# Substitutions in a minibinder against PaaI

The target was the bacterial hydroxyphenylacetyl-CoA thioesterase PaaI.

Target sequence: MANEERARSIVNKMYDNDPFSQWLGIERLEAGPGHCRLRMKIRREMLNGFGIAHGGITFSLADSAFAFASNSRGRHAVSVDASISHTVPLKEGDIITAIATEEQLGHRIGHYRVEVRNETGEMVALFRGMVYRKSQEWEV

Starting binder: QEFDEDDEMIIYLIKFLKAIIAEYPNLSERDREEIVDEVLGLKDGRTFDELVQIARDLVREFAKK

Folding the sequences together gives this model.
Amino acid sequence: MANEERARSIVNKMYDNDPFSQWLGIERLEAGPGHCRLRMKIRREMLNGFGIAHGGITFSLADSAFAFASNSRGRHAVSVDASISHTVPLKEGDIITAIATEEQLGHRIGHYRVEVRNETGEMVALFRGMVYRKSQEWEV
Amino acid sequence: QEFDEDDEMIIYLIKFLKAIIAEYPNLSERDREEIVDEVLGLKDGRTFDELVQIARDLVREFAKK
């Protein structure tokens, strides 16, 4: 199986078994080895008491992109830590795209960056995460 | 106590390694990755305390100049 096809198969298998990402309404726009692009729309029930999207929603989209990108390399990868900076508030109806890319890949450790952007291309959040790469391979 | 190989214990060990490596800001990114990789390669058959001591010794070795 070609690396691109295997990566998409892994991401599809992960998504199919991920009711949380499904509940968020995540659309899988693109996936390949070490990279992933996801999109979602902010819904009313995702707003905090100030009428803007709860930071956890944006974190969750970025976290899914991070998980998909890191596992798409073929080995099971588990999150060690992650951080996010929120730069633009989000309102009901906003459509956001998470773009996950690999910053560095070692034998056991991988580092990923996820940029979250709105429809005008403005960066609304920046996420970084680190995974431990297990020796176990995905079977797809 | 021997190191438990479950994911939670491995993640805890990695976080501990990051904390002690952070005390040596002159370590290169390559050295930091090598330290983490070396300690994780030695996890089988060792207790958490043994791995912690190995990690501290290894960080000191890399930090000597």
């Amino acid at each position: 199986m070609a690396n691109e096809e295997r990566a998409r198969s892994i991401v599809n298998k992960m998504y199919d078994n991920d009711p949380f990402s499904q509940w968020l309404g995540i659309e899988r726009l693109e996936a390949g080895p070490g990279h992933c692009r996801l999109r979602m729309k902010i819904r009313r029930e995702m707003l905090n008491g100030f009428g803007i999207a709860h930071g956890g929603i944006t974190f969750s989209l970025a976290d899914s992109a991070f998980a998909f990108a890191s596992n798409s390399r073929g080995r099971h990868a588990v999150s060690v830590d992650a951080s996010i900076s929120h730069t633009v508030p989000l309102k009901e109806g906003d459509i956001i795209t998470a773009i996950a890319t690999e910053e560095q890949l070692g034998h056991r450790i991988g580092h990923y960056r996820v940029e979250v952007r709105n429809e005008t291309g403005e960066m609304v959040a920046l996420f970084r995460g680190m995974v431990y790469r297990k020796s176990q391979e995905w079977e797809v | 106590q021997e190191f438990d190989e479950d994911d939670e214990m491995i993640i805890y060990l990695i976080k501990f390694l990051k904390a002690i490596i952070a005390e040596y800001p002159n370590l290169s990114e390559r050295d930091r990755e090598e330290i983490v990789d070396e300690v994780l390669g030695l996890k089988d058959g060792r207790t958490f305390d043994e791995l912690v001591q190995i990690a501290r010794d290894l960080v000191r070795e890399f930090a000597k100049k």

All structures and binding outcomes here were computed predictions, not measurements.

## Round 1: K15R, D37E

The K15R and D37E change was predicted to hurt binding. On binder helix 1, K15 had touched target V80 and hydrogen-bonded to its backbone; on helix 2, D37 had formed a salt bridge with target R108. The variant could not be placed reliably, leaving the cause unclear, and the starting binder remained the working design.

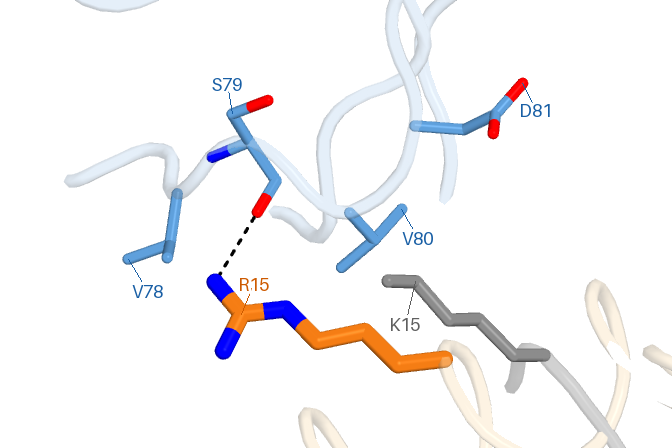
K15R near target V78, S79, V80 and D81, with the old side chain gray, the new one orange and target residues blue. Each close-up shows one of several predicted models, with close polar atoms joined by dashes; a bond that most other predictions lack is treated as absent in the text.

## Round 2: D7Q, L40R

With D7Q and L40R, the binder was predicted to bind more loosely. Its D7 had paired with target K134, and its L40 had rested against target R108 and Y132. No dependable pose emerged, but removing an acid and adding a base near positive residues was plausibly unfavorable. Neither substitution was kept.

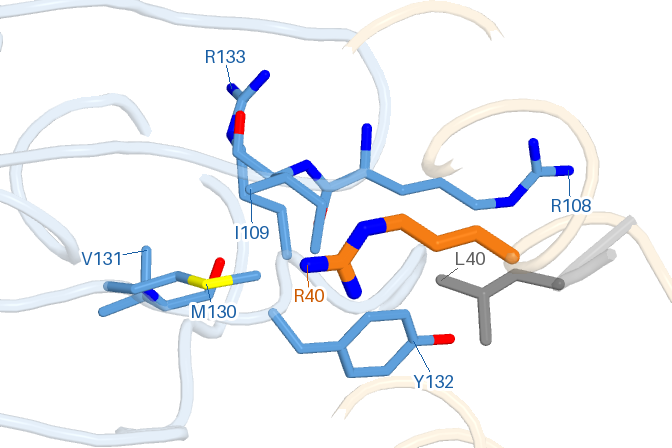
L40R laid onto the earlier pose, near target R108, I109 and Y132.

## Round 3: I21L, D37E

One would expect the I21L and D37E variant to bind more tightly than the working design. Binder position 21 made no lasting contact either way. The longer E37 traded the salt bridge to target R108 for hydrogen bonds to the backbone of H107, R108 and I109, while binder L40 gained contact with target I109. Reaching that backbone probably helped, though E37 was not tested alone. Both substitutions were carried forward.

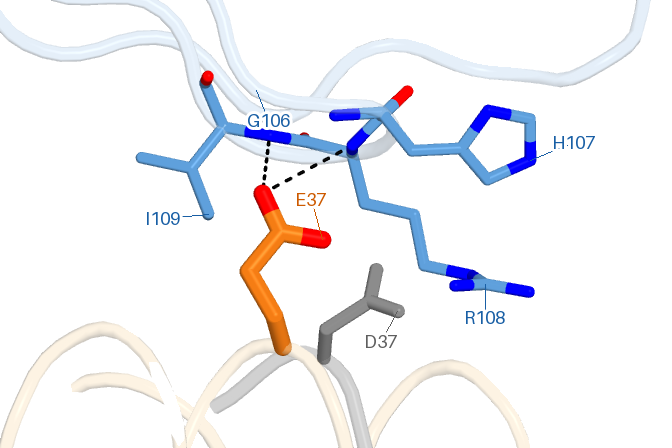
D37E beside target G106, H107, R108 and I109.

## Round 4: D49E, V52I

The D49E and V52I change was predicted to be neutral for binding. Both were conservative substitutions on binder helix 3, without steady target contact before or after. The working design stood.

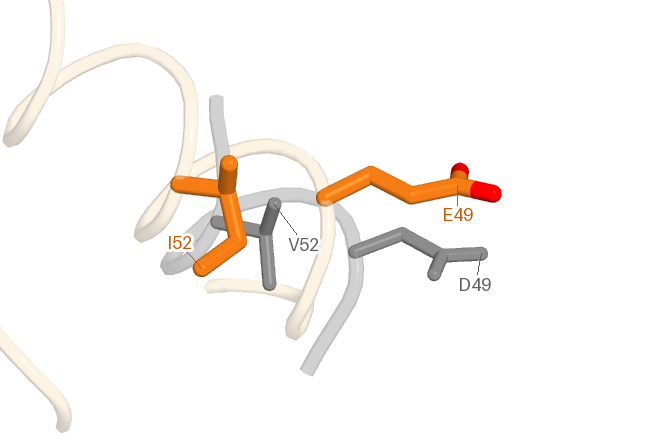
D49E and V52I, with no target residue close enough to draw.

## Round 5: Q1W, D4Y, K15W, E33W

With Q1W, D4Y, K15W and E33W, predicted binding was far looser. Binder Q1 and D4 had only grazed the target, whereas K15 and E33 had hydrogen-bonded to target V80 and H111, respectively. The bulky aromatics left no trustworthy pose from which to assign blame, and all were dropped.

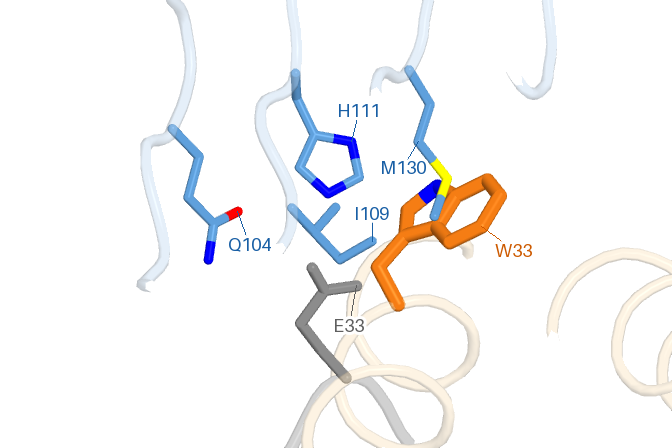
E33W near target Q104, I109, H111 and M130.

## Round 6: E2Y, E33F

The E2Y and E33F variant was expected to bind more tightly than the working design. On helix 2, F33 gave up the hydrogen bond to target H111 but spread across Q104, L105, G106, I109, G110 and H111. A flat ring may suit this patch because glycines leave the backbone accessible. Binder Y2 had no settled contact, and K15 lost its hydrogen bond. The pair was adopted.

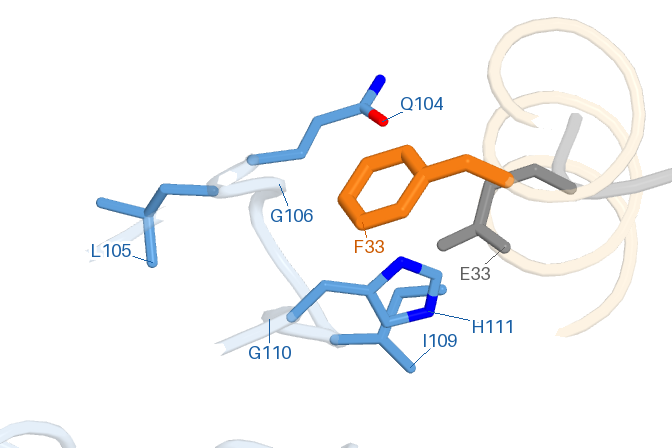
E33F against target Q104, L105, G106, I109, G110 and H111.

## Round 7: R30H, F33Y

The R30H and F33Y change was predicted to weaken binding. Binder Y33 retained contact only with target Q104 and H111, suggesting that its hydroxyl kept the ring from seating fully. H30 also lost arginine's faint contact with target Q104. Both were set aside.

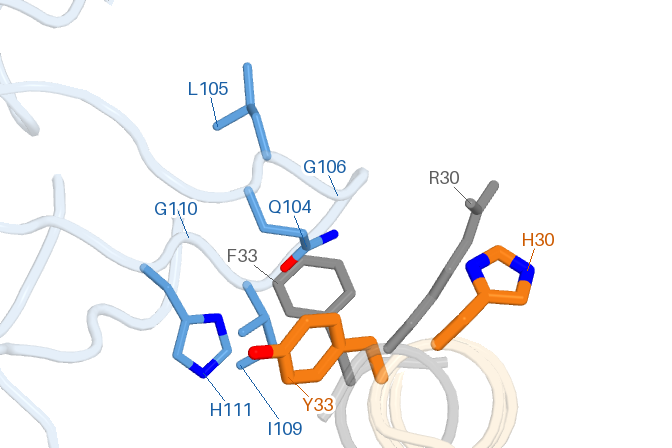
F33Y and R30H near target Q104, I109 and H111.

## Round 8: F3L, V36I

With F3L and V36I, the binder was predicted to hold the target more tightly. Its L3 still touched target V78, and its I36 still touched I109, perhaps filling the space better. Binder Y2 now hydrogen-bonded to target H76 and, through its own backbone, to K134, so a smaller neighbor may have let it settle. Both substitutions entered the working design.

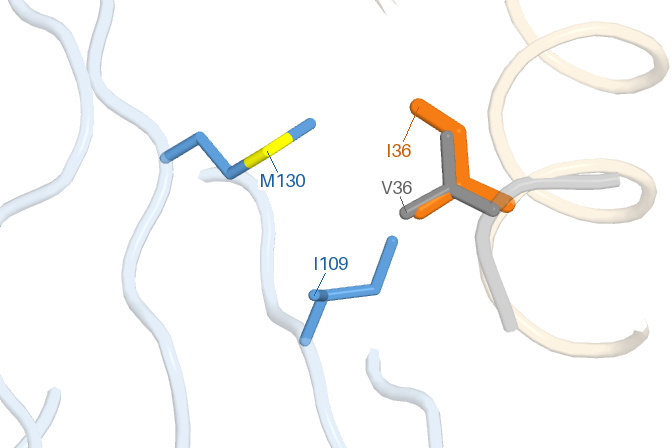
V36I beside target I109 and M130.

## Round 9: D7E, I10T, K18I, D44E

One would expect the D7E, I10T, K18I and D44E variant to bind more tightly than the working design. On helix 1, E7 preserved the salt bridge to target K134 but lost a hydrogen bond to Y132, which binder T10 still touched. I18 stayed against target D81 without lysine's salt bridge or M130 contact, and loop residue E44 had no steady partner.

Elsewhere, binder I36 gained target M130, and binder R30 gained Q104. That packing may have outweighed the polar losses, but the contacts offered no clear explanation. All four were kept.

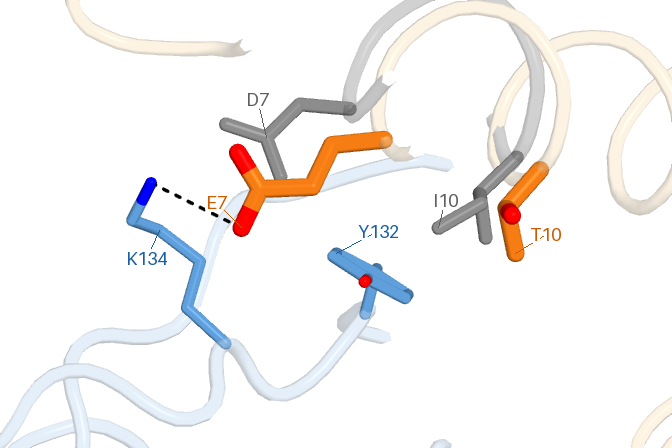
D7E and I10T beside target Y132 and K134.

## Round 10: Y2L, E7R, I14Q, L40Y

The Y2L, E7R, I14Q and L40Y change was predicted to hurt binding severely. It removed the tyrosine bonded to target H76, reversed the charge facing K134, put a polar group against V80 and Y132, and added bulk beside R108. Any of these could have contributed, and no reliable pose was found. The set was discarded.

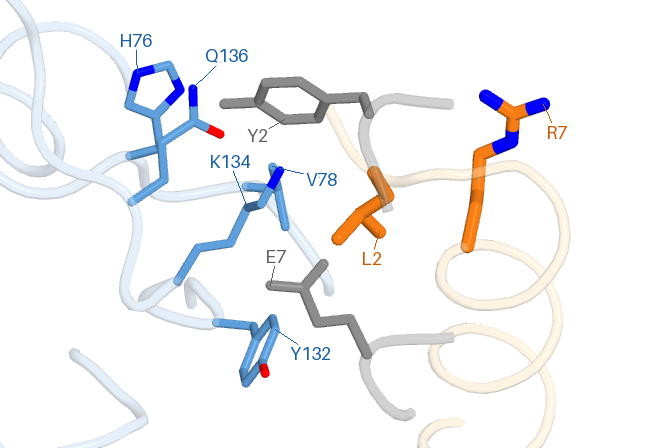
Y2L and E7R near target H76, V78, Y132 and K134.

## Round 11: Y2F, E8R, T10I, L51A

With Y2F, E8R, T10I and L51A, modelled binding was much looser. Lacking the hydroxyl, binder F2 lost both the hydrogen bond and the packing with target H76, while I10 still met target Y132. Binder positions 8 and 51 had no steady contacts, though L51A might have weakened the fold. Losing H76 was a plausible but unisolated cause, and nothing was retained.

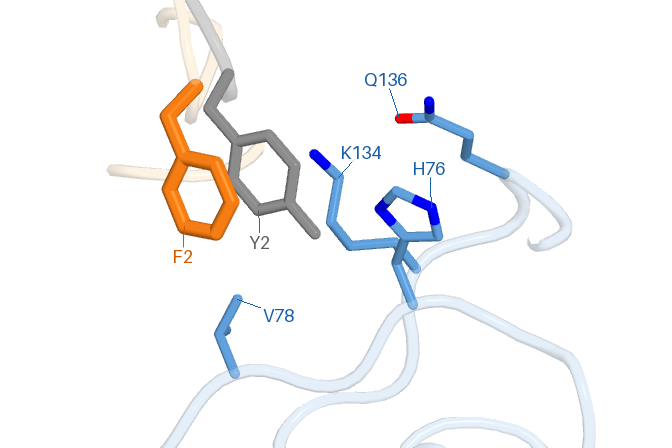
Y2F near target H76, V78, K134 and Q136.

## Round 12: F16S, N26A, D49E, A55G

The F16S, N26A, D49E and A55G variant was expected to bind about as tightly as the working design. None of these positions engaged the target consistently. Binder E29 gained a salt bridge to target R128 but approached the like-charged E103, effects that may have cancelled. The working design was unchanged.

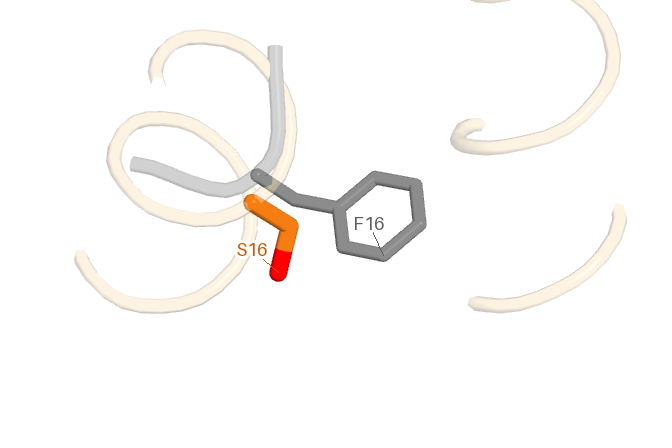
F16S, with no target residue near enough to show.

## Round 13: E7F, I36K

The E7F and I36K change was predicted to hurt binding greatly. Binder F7 touched target V78 and Y132 but forfeited the K134 salt bridge, and binder Y2 lost H76 and V78. K36 hydrogen-bonded to target H111, yet placed a charge against nonpolar I109 and M130. Either substitution could have been costly, and both were dropped.

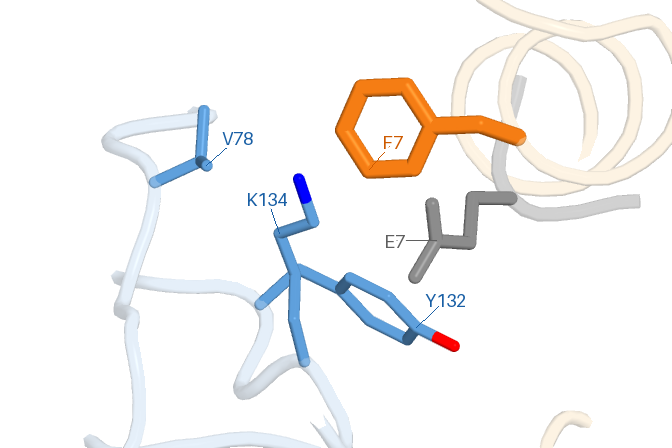
E7F near target V78, Y132 and K134.

## Round 14: F33Y, G41E

With F33Y and G41E, the binder was predicted to bind far more loosely. Tyrosine again reached only target Q104 and H111, and binder position 41 had no stable contact in either form. The repeat strengthened the case against the hydroxyl, although G41E may have added to the loss. Neither was kept.

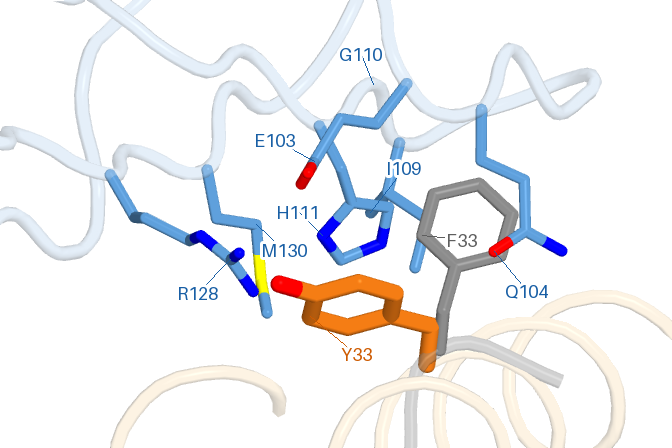
F33Y near target Q104, I109, G110 and H111.

## Round 15: K15Q, E23N, E38R, K65R

One would expect the K15Q, E23N, E38R and K65R variant to bind more tightly than the working design. Binder K15 had by now merely rested on target V80, whereas Q15 restored the hydrogen bond to its backbone. The other positions made no persistent contact, so the amide was the likeliest contributor, though indirect effects remained possible. All four were carried forward.

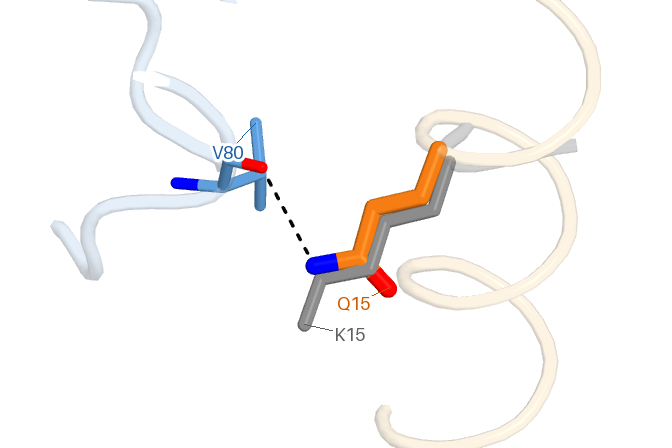
K15Q beside target V80.

## Round 16: I14M, R30M

The I14M and R30M change was predicted to impair binding. Binder M14 added target M130 to its contacts with V80, I109 and Y132, but binder Q15 lost its hydrogen bond and M30 no longer brushed target Q104. Flexible methionine may have positioned helix 1 less well than branched isoleucine. The pair was not adopted.

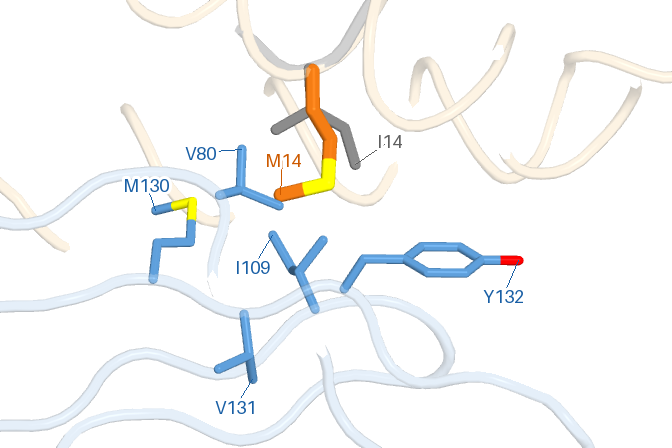
I14M among target V80, I109, M130 and Y132.

## Round 17: I14Y, F33R

With I14Y and F33R, computed binding was far looser. Binder Y14 left target V80 and Y132 and hydrogen-bonded to H111, while binder R33 kept only Q104. The pose shifted, breaking the hydrogen bonds to target H76 and V80. A larger residue at 14 and a charged one at 33 apparently did not fit the earlier arrangement, and both were discarded.

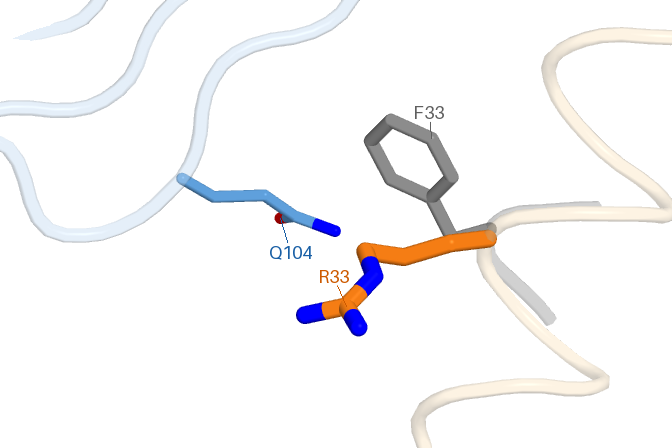
F33R near target Q104, with the old binder laid onto the new pose.

## Round 18: I14M, I18N, R30Q, E37S

The I14M, I18N, R30Q and E37S variant was expected to bind more weakly than the working design. Binder M14 again added target M130, while N18 and Q30 changed little. The short S37 lost the hydrogen bond to the target H107 backbone, and binder F33 slipped off G106 and G110, suggesting a poorer hold around that loop. None was retained.

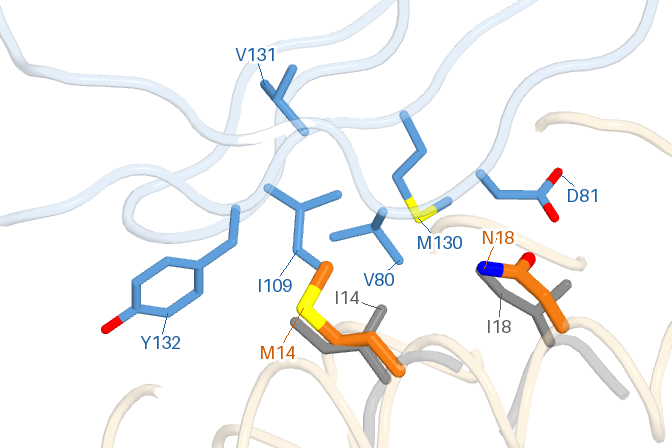
I14M and I18N near target V80, D81, M130 and Y132.

## The resulting design

The best design came from round 15 and was predicted to bind far better than the start, with a confidently modelled interface. It carried E2Y, F3L, D7E, I10T, K15Q, K18I, I21L, E23N, E33F, V36I, D37E, E38R, D44E and K65R.

Final binder: QYLDEDEEMTIYLIQFLIAILANYPNLSERDRFEIIERVLGLKEGRTFDELVQIARDLVREFAKR

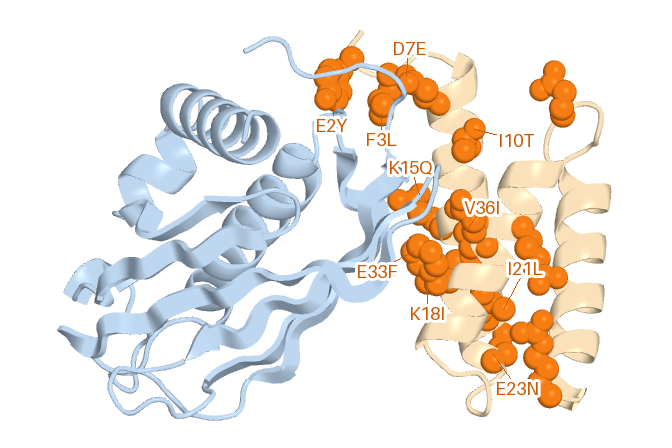
The final complex, with the target pale blue, the binder pale orange and side chains that differ from the start as orange spheres.

## What PaaI wants from a binder

The predictions favored a nonpolar center, with binder I11, I14 and I36 covering target V80, I109, M130 and Y132. Beside it, they favored phenylalanine at binder position 33, lying across target Q104–G106 and I109–H111.

Around that center they favored specific polar partners: tyrosine at 2 for target H76, an acid at 7 for K134, glutamine at 15 for the V80 backbone, and glutamate at 37 for the H107 backbone. Binder T10, I18 and L40 added packing against target Y132, D81 and R108. Rounds confined to noncontacting positions made little predicted difference.

The predictions disfavored variants that removed the acid at 7, replaced Y2 or I14, put tyrosine, tryptophan or arginine at 33, placed a positive charge at 36 or 40, or shortened 37 to serine. Because substitutions always came in groups, each of these preferences was an inference.